# A minibinder against a MULE transposase domain-containing protein

The target is a MULE transposase domain-containing protein from Malvoideae, possibly a single domain of it.

Target sequence: MTVQKVTPNSPPHFKRFYVCFDSLKKGWKEGCRPILRLDGCFLKGPFKSELLSAVGRDANNQMYPVAWAIVEVECTDSWAWFLNLLAPDLNLEDGFGFTIISDQQKGLEIAINDVLPRVEHRNCARHVFANWIGRKKAKSYEFDF

Starting binder: MSEEALFPSIRIYIGRAIRVLAEAEEKGLSDEELEERLKEFLKDMAEYWKEEYDIDMTVHLDD

Computed backbone of the complex, before any changes:
């Protein structure tokens, strides 16, 4: 296990961490499609927090979890922090040649434009349309332990 | 998302992380005590994943 501290230019608020699966990121570079789905999810419990995740697809279109993080709140700063760690892990550079798929997560679009300005970002229009018609339900209770 | 062998284990460790954070707040741990608890948790998690799945991890704890 390698533990690395990220030293941001901000006050010491050390209530977030990031995990990347090293063997899975090698498989990502060799066999996965250049498409990532980014999601944020409320974590139900006495401590208010958010799960950020990055999931790809391998050559057989099977789900390929790459990285996840726990942050205090889903916002532009949290997503930018996550992407700044994810980009070198996956060698995304400025994002050219990659596609990011996401829902309407708070602050994600701004963070993507800042960190990965050349990535093709797709908001999932069918999900937005389906939510408008069918009322999307939050899934935070699925993490109630 | 479909069921994968890794997702149940990821959900379990997310829940355990939430408990570490909740217990730290309940006991009034300082930021440095919480950082120590998170480092222990992340180390234990990485050892479990290496032993059970032969998966190595890179971890960043923001300070």
């Amino acid at each position: 296990m390698t533990v690395q501290k990220v030293t941001p230019n901000s006050p010491p608020h050390f209530k977030r961490f990031y995990v990347c699966f090293d063997s899975l990121k090698k498989g990502w570079k060799e066999g996965c499609r250049p498409i990532l789905r980014l999601d944020g999810c409320f974590l139900k419990g006495p401590f208010k927090s958010e799960l950020l995740s990055a999931v790809g697809r391998d050559a057989n279109n099977q789900m390929y979890p790459v990285a996840w993080a726990i942050v205090e709140v889903e916002c532009t700063d949290s997503w930018a922090w996550f992407l700044n760690l994810l980009a070198p892990d996956l060698n995304l550079e400025d994002g050219f040649g990659f596609t990011i798929i996401s829902d309407q997560q708070k602050g994600l679009e701004i963070a993507i434009n800042d960190v990965l300005p050349r990535v093709e970002h797709r908001n999932c229009a069918r999900h937005v349309f389906a939510n408008w018609i069918g009322r999307k339900k939050a899934k935070s209770y699925e993490f109630d332990f | 998302m479909s069921e994968e062998a890794l997702f149940p284990s990821i959900r379990i460790y997310i829940g355990r992380a939430i408990r570490v954070l909740a217990e730290a707040e309940e006991k009034g741990l300082s930021d440095e005590e919480l950082e120590e608890r998170l480092k222990e948790f992340l180390k234990d998690m990485a050892e479990y994943w290496k032993e059970e799945y032969d998966i190595d991890m890179t971890v960043h704890l923001d300070d």

Every structure and binding outcome here comes from computed predictions of the interface, not from measurement.

## 1. L21M/D56P/D63S

Our model estimates that L21M/D56P/D63S sharply diminishes binding relative to the starting design, which remains the current lead. In the lead, first-helix Leu21 rests against target Phe47, loop residue Asp56 forms a backbone hydrogen bond with target Asp22, and strand residue Asp63 has no stable partner. The candidate cannot be placed reliably. Proline may distort the loop, but the mutations cannot be judged separately.

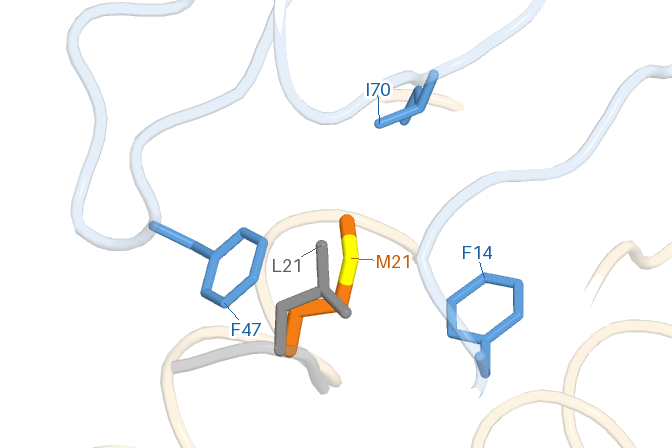
L21M beside target Phe14, Phe47 and Ile70, with the old side chain gray, the new one orange and target residues blue. The close-ups each come from a single predicted structure, whose polar contacts are dashed; the text goes by what most predictions agree on, which may be fewer bonds.

## 2. T58P

T58P in the binder likely makes a far poorer binder than the current lead. Thr58, in the binder's strand, pairs its backbone with target Cys20 and hydrogen bonds to target Asp22. Proline has neither a backbone NH nor a hydroxyl, so it probably disrupts this pairing, and no dependable complex emerges.

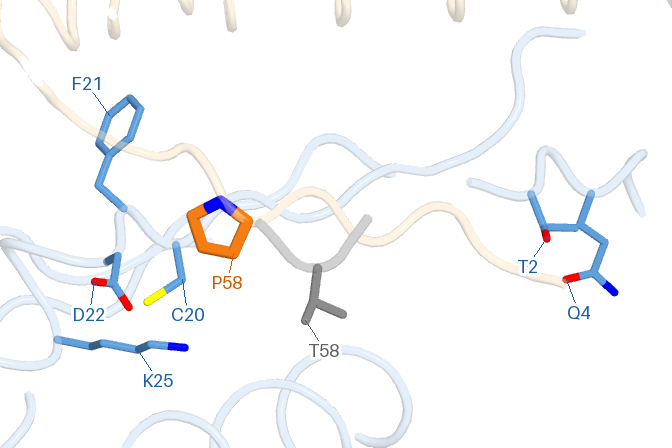
T58P near target Cys20, Phe21 and Asp22.

## 3. I10L/T58S/D62E

With I10L/T58S/D62E, the binder is predicted to grip the target about as well as before, and the lead is unchanged. First-helix Leu10 keeps isoleucine's contacts with target Phe21 and Pro65 and adds Trp68. Ser58 retains the Cys20 pairing and a hydrogen bond to Asp22, though its backbone no longer bonds to Asp22. Farther along the strand, Glu62 preserves the backbone bond and salt bridge to target Arg16 but leaves Trp81. These conservative changes appear tolerated together.

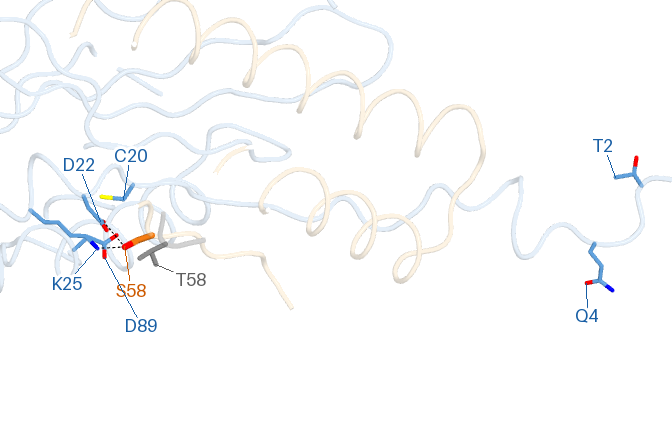
T58S near target Cys20, Asp22 and Lys25.

## 4. L61F

Our model estimates that L61F diminishes binding. Leu61, in the binder's strand, only grazes target Arg16 and Phe17, and the phenylalanine candidate has no trustworthy placement. Such light contacts explain little, though a rigid aromatic ring may be too bulky here.

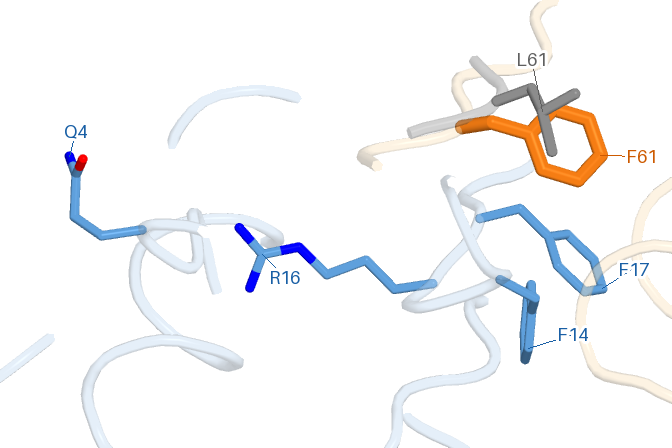
L61F among target Gln4, Phe14, Arg16 and Phe17.

## 5. I14L/R19K

I14L/R19K likely yields a much poorer binder than the current lead. On the first helix, Ile14 sits among target Leu43, Leu51, Trp68 and Phe143, while Arg19 lies against target Phe145. The candidate's position on the target is uncertain. Leucine's different branching could spoil the hydrophobic fit, but the loss of arginine may also contribute.

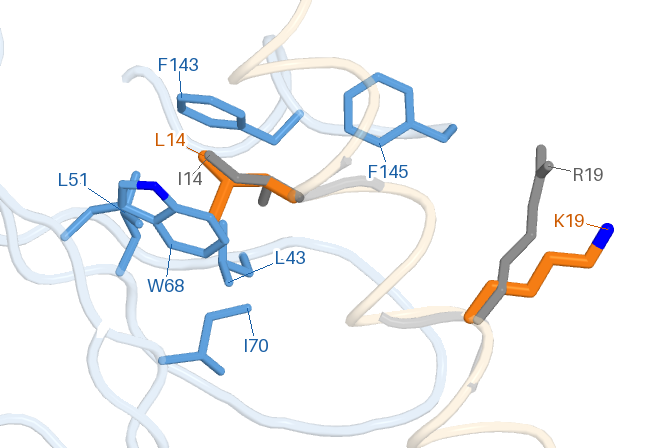
I14L/R19K overlaid on the earlier design's pose, with target Leu43, Leu51, Trp68, Phe143 and Phe145.

## 6. E25L/F41N

With E25L/F41N, the binder is predicted to grip the target far worse, with no reliable binding arrangement. First-helix Glu25 touches target Phe47 in the lead, and second-helix Phe41 just brushes target Phe17. Replacing a large hydrophobic residue with asparagine might weaken the binder's own core, although neither mutation is tested alone.

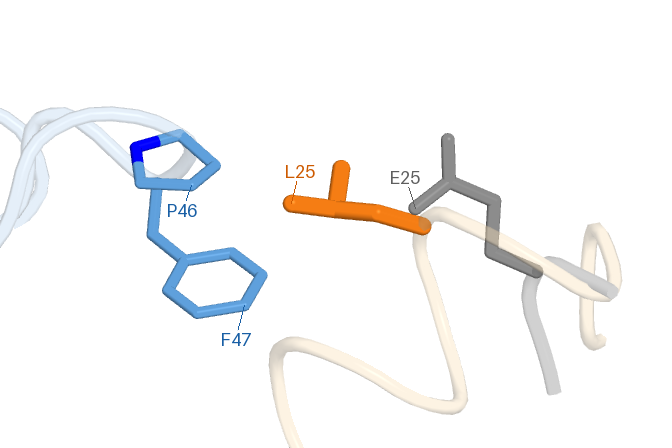
E25L next to target Pro46 and Phe47.

## 7. M45L

Our model estimates that M45L greatly diminishes binding. Met45 extends from the second helix to target Val19 and Trp68, and with leucine the complex is no longer well defined. Both side chains are hydrophobic, so shape is the likely issue: slender, flexible methionine may fit where a shorter, branched residue cannot.

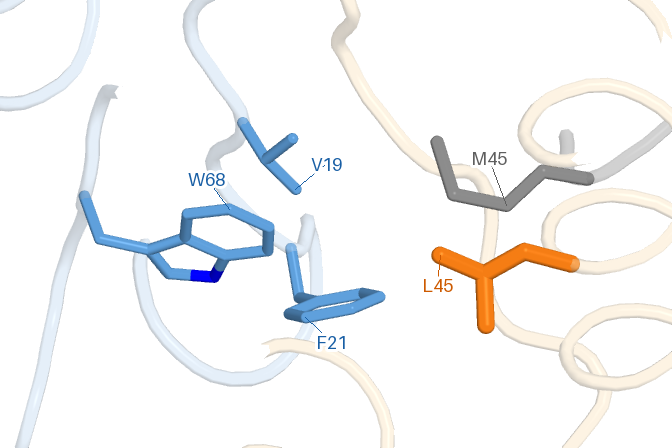
M45L beside target Val19, Phe21 and Trp68.

## 8. F7M/R19G/L21S

F7M/R19G/L21S likely makes a far poorer binder than the current lead. All three sites lie on the first helix, where Phe7 meets target Met63 and Pro65, Arg19 meets Phe145, and Leu21 meets Phe47. No credible placement is found. Glycine tends to destabilize helices and serine removes nonpolar surface, but no single cause can be assigned.

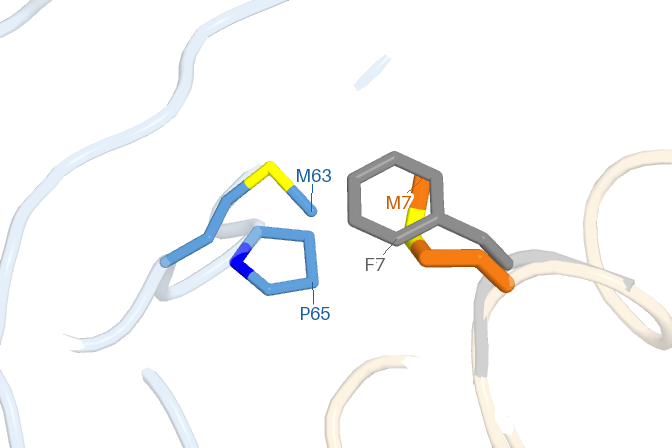
F7M overlaid on the earlier design's pose, with target Met63 and Pro65.

## 9. L21V

With L21V, the binder is predicted to grip the target worse, and its placement is uncertain. Valine is shorter than leucine and less suited to a helix, so it may fail to reach target Phe47. The methionine and serine candidates at this position also fared poorly, though both carried other mutations.

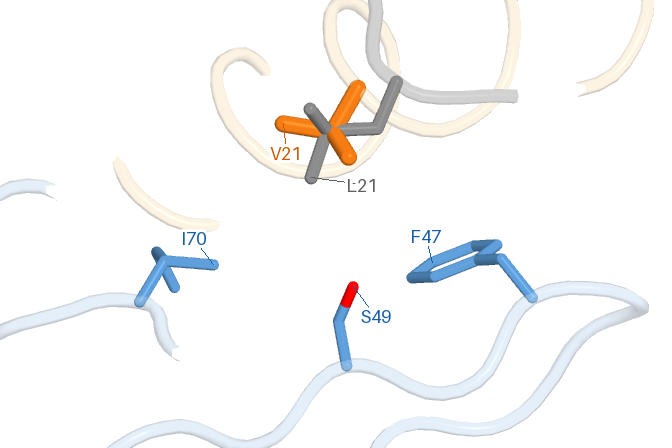
L21V near target Phe47, Ser49 and Ile70.

## 10. E3R

Our model estimates that E3R strongly boosts binding, and this candidate becomes the current lead. Glu3, at the start of the first helix, has no consistent target contact. Arg3 both hydrogen bonds to target Tyr64 and lies against it, as a long side chain with a flat, hydrogen-donating tip can. Binder Glu4, Phe7 and Ile14 also gain contacts with target Trp132, Ile133 and Phe145, respectively, suggesting that arginine helps seat the helix.

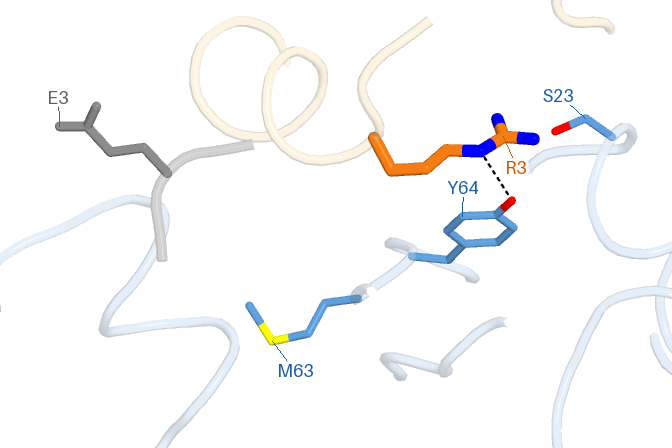
E3R near target Ser23, Met63 and Tyr64, with the old binder overlaid on the new pose.

## 11. F7M

F7M likely gives a much poorer binder than the current lead. Binder Phe7 now nestles against target Pro65, Phe129, Trp132 and Ile133, and methionine trades Ile133 for Met63. Binder Glu4, Ile10 and Ile14 lose contacts with target Trp132, Trp68 and Phe145, respectively. New contacts, including a salt bridge from binder Arg3 to target Asp58, do not compensate. A flat ring probably suits this proline-and-aromatic patch better than a flexible chain.

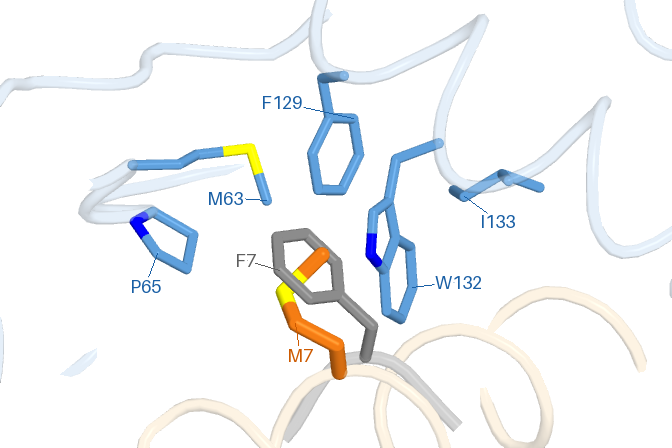
F7M among target Met63, Pro65, Phe129, Trp132 and Ile133.

## 12. L6M/A22L/L42I

With L6M/A22L/L42I, the binder is predicted to grip the target far worse. In the lead, first-helix Leu6 and Ala22 touch target Pro65 and Pro46, respectively, and second-helix Leu42 touches target Phe17. The candidate settles into no reliable arrangement. Leucine could crowd the space alanine occupies, but either of the other mutations might be responsible.

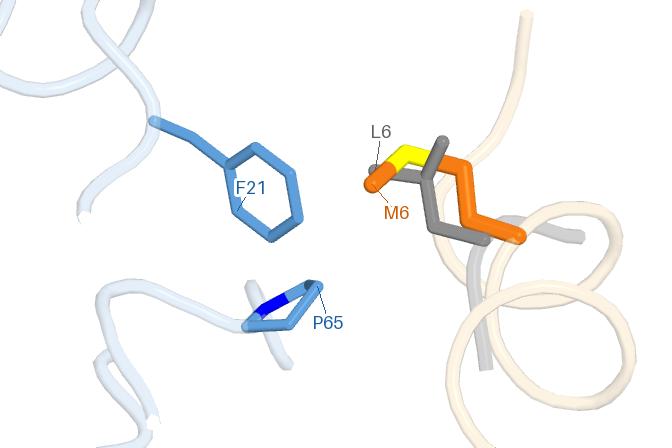
L6M overlaid on the earlier design's pose, with target Phe21 and Pro65.

## 13. D56S/M57L

Our model estimates that D56S/M57L boosts binding, so both mutations join E3R in the current lead. Ser56 keeps the loop's backbone bond to target Asp22, and Leu57, at the start of the strand, keeps methionine's contacts with target Val19 and Phe21. Binder Glu4 and Phe7 lose target Trp132 and Ile133, respectively, so the contacts do not explain the gain. Removing a negative charge beside Asp22 may help, though serine is not tested alone.

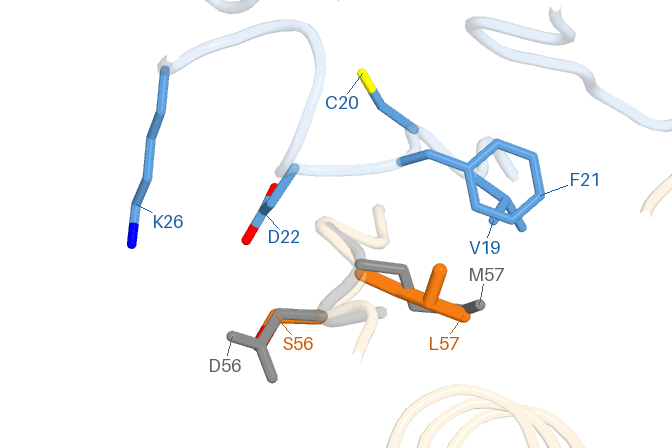
D56S/M57L alongside target Val19, Cys20, Phe21 and Asp22.

## 14. F7M/T58S

F7M/T58S likely makes a far poorer binder than the current lead. Met7 keeps target Trp132 and picks up Met63 but loses Pro65 and Phe129. Ser58 still pairs with target Cys20 but gives up the bonds to Asp22. Binder Leu6 and Ile55 gain contacts, while Ile10, Ile14 and Ile18 lose target Trp68, Leu43 and Pro46, respectively. Given candidate 11, methionine is the stronger suspect.

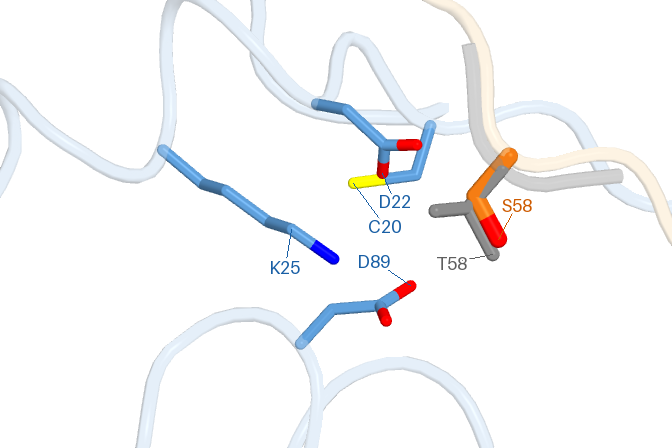
T58S beside target Cys20, Asp22 and Lys25.

## 15. F7M

With F7M alone, the binder is predicted to grip the target far worse than the current lead, so serine is not needed for the previous drop. Met7 retains target Pro65, Phe129 and Trp132 and adds Met63, while binder Ile10, Ile14 and Ile18 lose the same contacts as in candidate 14. Touching the same neighbors is apparently not enough, and the ring's shape and rigidity probably matter.

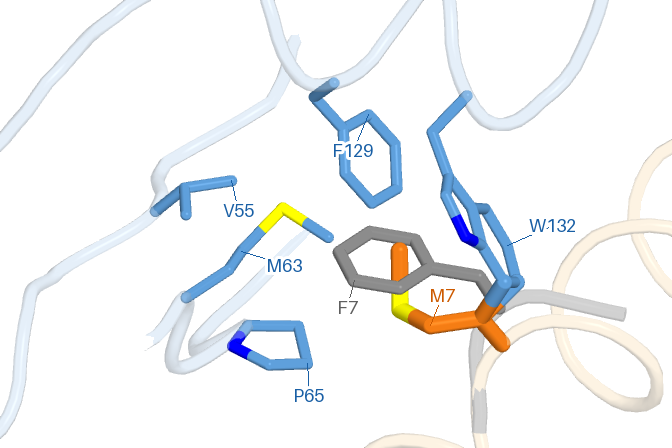
F7M with target Met63, Pro65, Phe129 and Trp132.

## 16. E35I/T58S/D63V

Our model estimates that E35I/T58S/D63V boosts binding, and all three mutations enter the current lead. On the second helix, Glu35 only skims target Lys15, whereas Ile35 lies against Pro12, His13 and Phe14. At the strand's end, Asp63's salt bridge to Lys15 gives way to Val63 contacts with target Val3, Lys5 and Pro12, plus backbone bonds to Gln4 and Val6. Ser58 keeps only its Cys20 pairing.

Nonpolar side chains, including strand-favoring valine, plausibly recruit the target's N-terminal segment, although no mutation earns the credit alone. Binder Leu21 also gains target Ile70, and Glu25 and Glu26 gain Pro46. The first-helix contacts lost in candidates 14 and 15 disappear here too, so they are unlikely to explain those results by themselves.

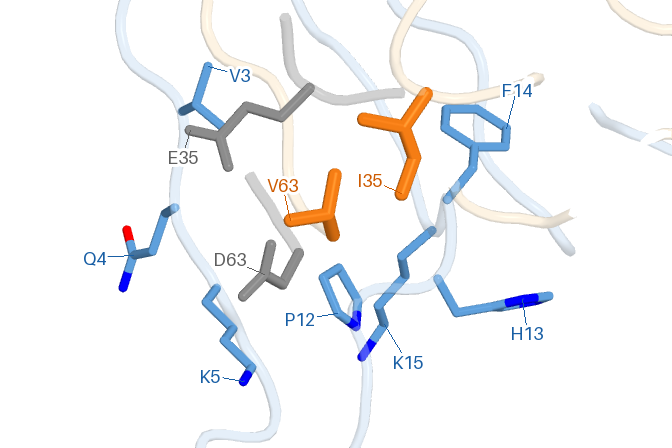
E35I/D63V with target Val3, Gln4, Lys5, Pro12, His13 and Phe14.

## 17. A17K/R19H

A17K/R19H likely yields a much poorer binder than the current lead. First-helix Ala17 sits against target Phe17. Lysine keeps that contact, reaches Ile70 and hydrogen bonds to Ser49, but binder Ile14, Ile18 and Leu21 lose target Trp68, Leu43 and Phe14, respectively, despite gains elsewhere on the helix. Neither arginine nor histidine at binder position 19 has a stable partner here, which suggests the main cost is a long, charged residue in a hydrophobic site.

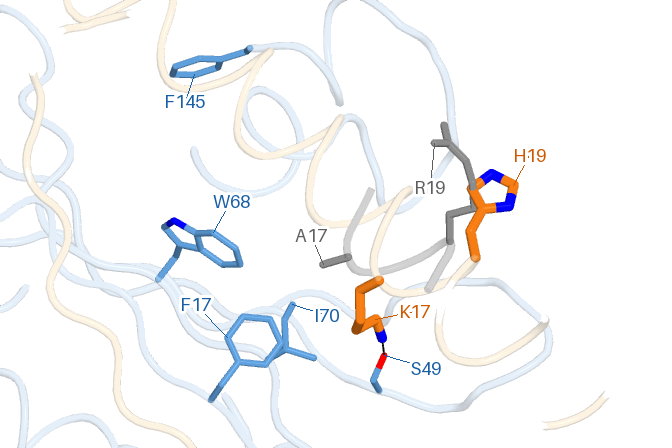
A17K/R19H with target Phe17, Ser49, Trp68, Ile70 and Phe145.

## 18. A17D/E25S

With A17D/E25S, the binder is predicted to grip the target far worse, and the lead stands. Asp17 still touches target Phe17 and adds a hydrogen bond to Trp68. Ser25 keeps glutamate's contacts with target Pro46 and Phe47 and bonds to the Pro46 backbone. However, the binder shifts, and its Leu21 loses target Ile70. The new bonds may not repay burying a charge at position 17, though serine's share is unknown.

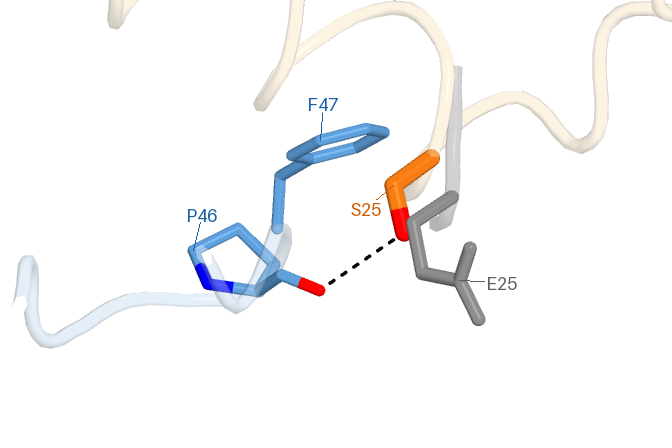
E25S beside target Pro46 and Phe47.

## The resulting design and what the target favors

The best design overall is candidate 16, carrying E3R/E35I/D56S/M57L/T58S/D63V. It has a confidently modelled interface and is predicted to bind far better than the starting design.

Final binder: MSREALFPSIRIYIGRAIRVLAEAEEKGLSDEELIERLKEFLKDMAEYWKEEYDISLSVHLDV

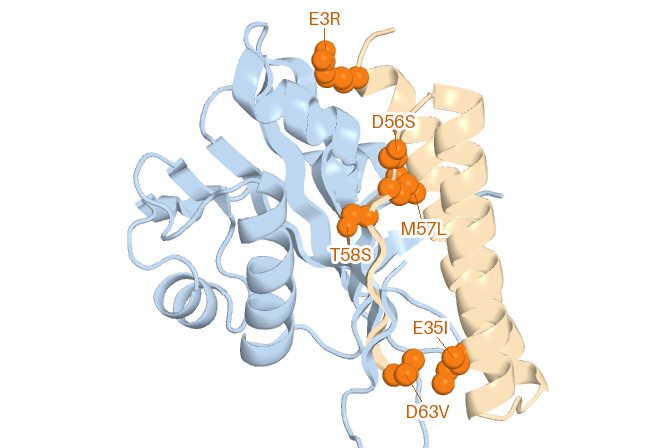
The final complex, with the target pale blue, the binder pale orange and side chains that differ from the start as orange spheres.

The predictions favor a binder strand that pairs with the target's Lys15 to Asp22 stretch and its N-terminal segment. This arrangement suits serine at binder position 56, leucine at 57 and 61, serine or threonine at 58, an acid at 62 facing target Arg16, and valine at 63.

On the helices, they favor Arg3 against target Tyr64, an aromatic Phe7 by target Pro65, and flexible Met45 at target Val19 and Trp68. Binder Ile10, Ile14 and Leu21 supply further hydrophobic contact, small Ala17 fits against target Phe17, and Ile35 covers target Pro12 to Phe14.

The clearest things to avoid in the binder are proline at 58, methionine at 7, leucine at 45, valine at 21 and phenylalanine at 61, each predicted to weaken binding on its own. Charge at 17 also looks unfavorable, though it is only tested in combination. Shape appears to matter as much as hydrophobicity, and extra hydrogen bonds do not guarantee better predicted binding.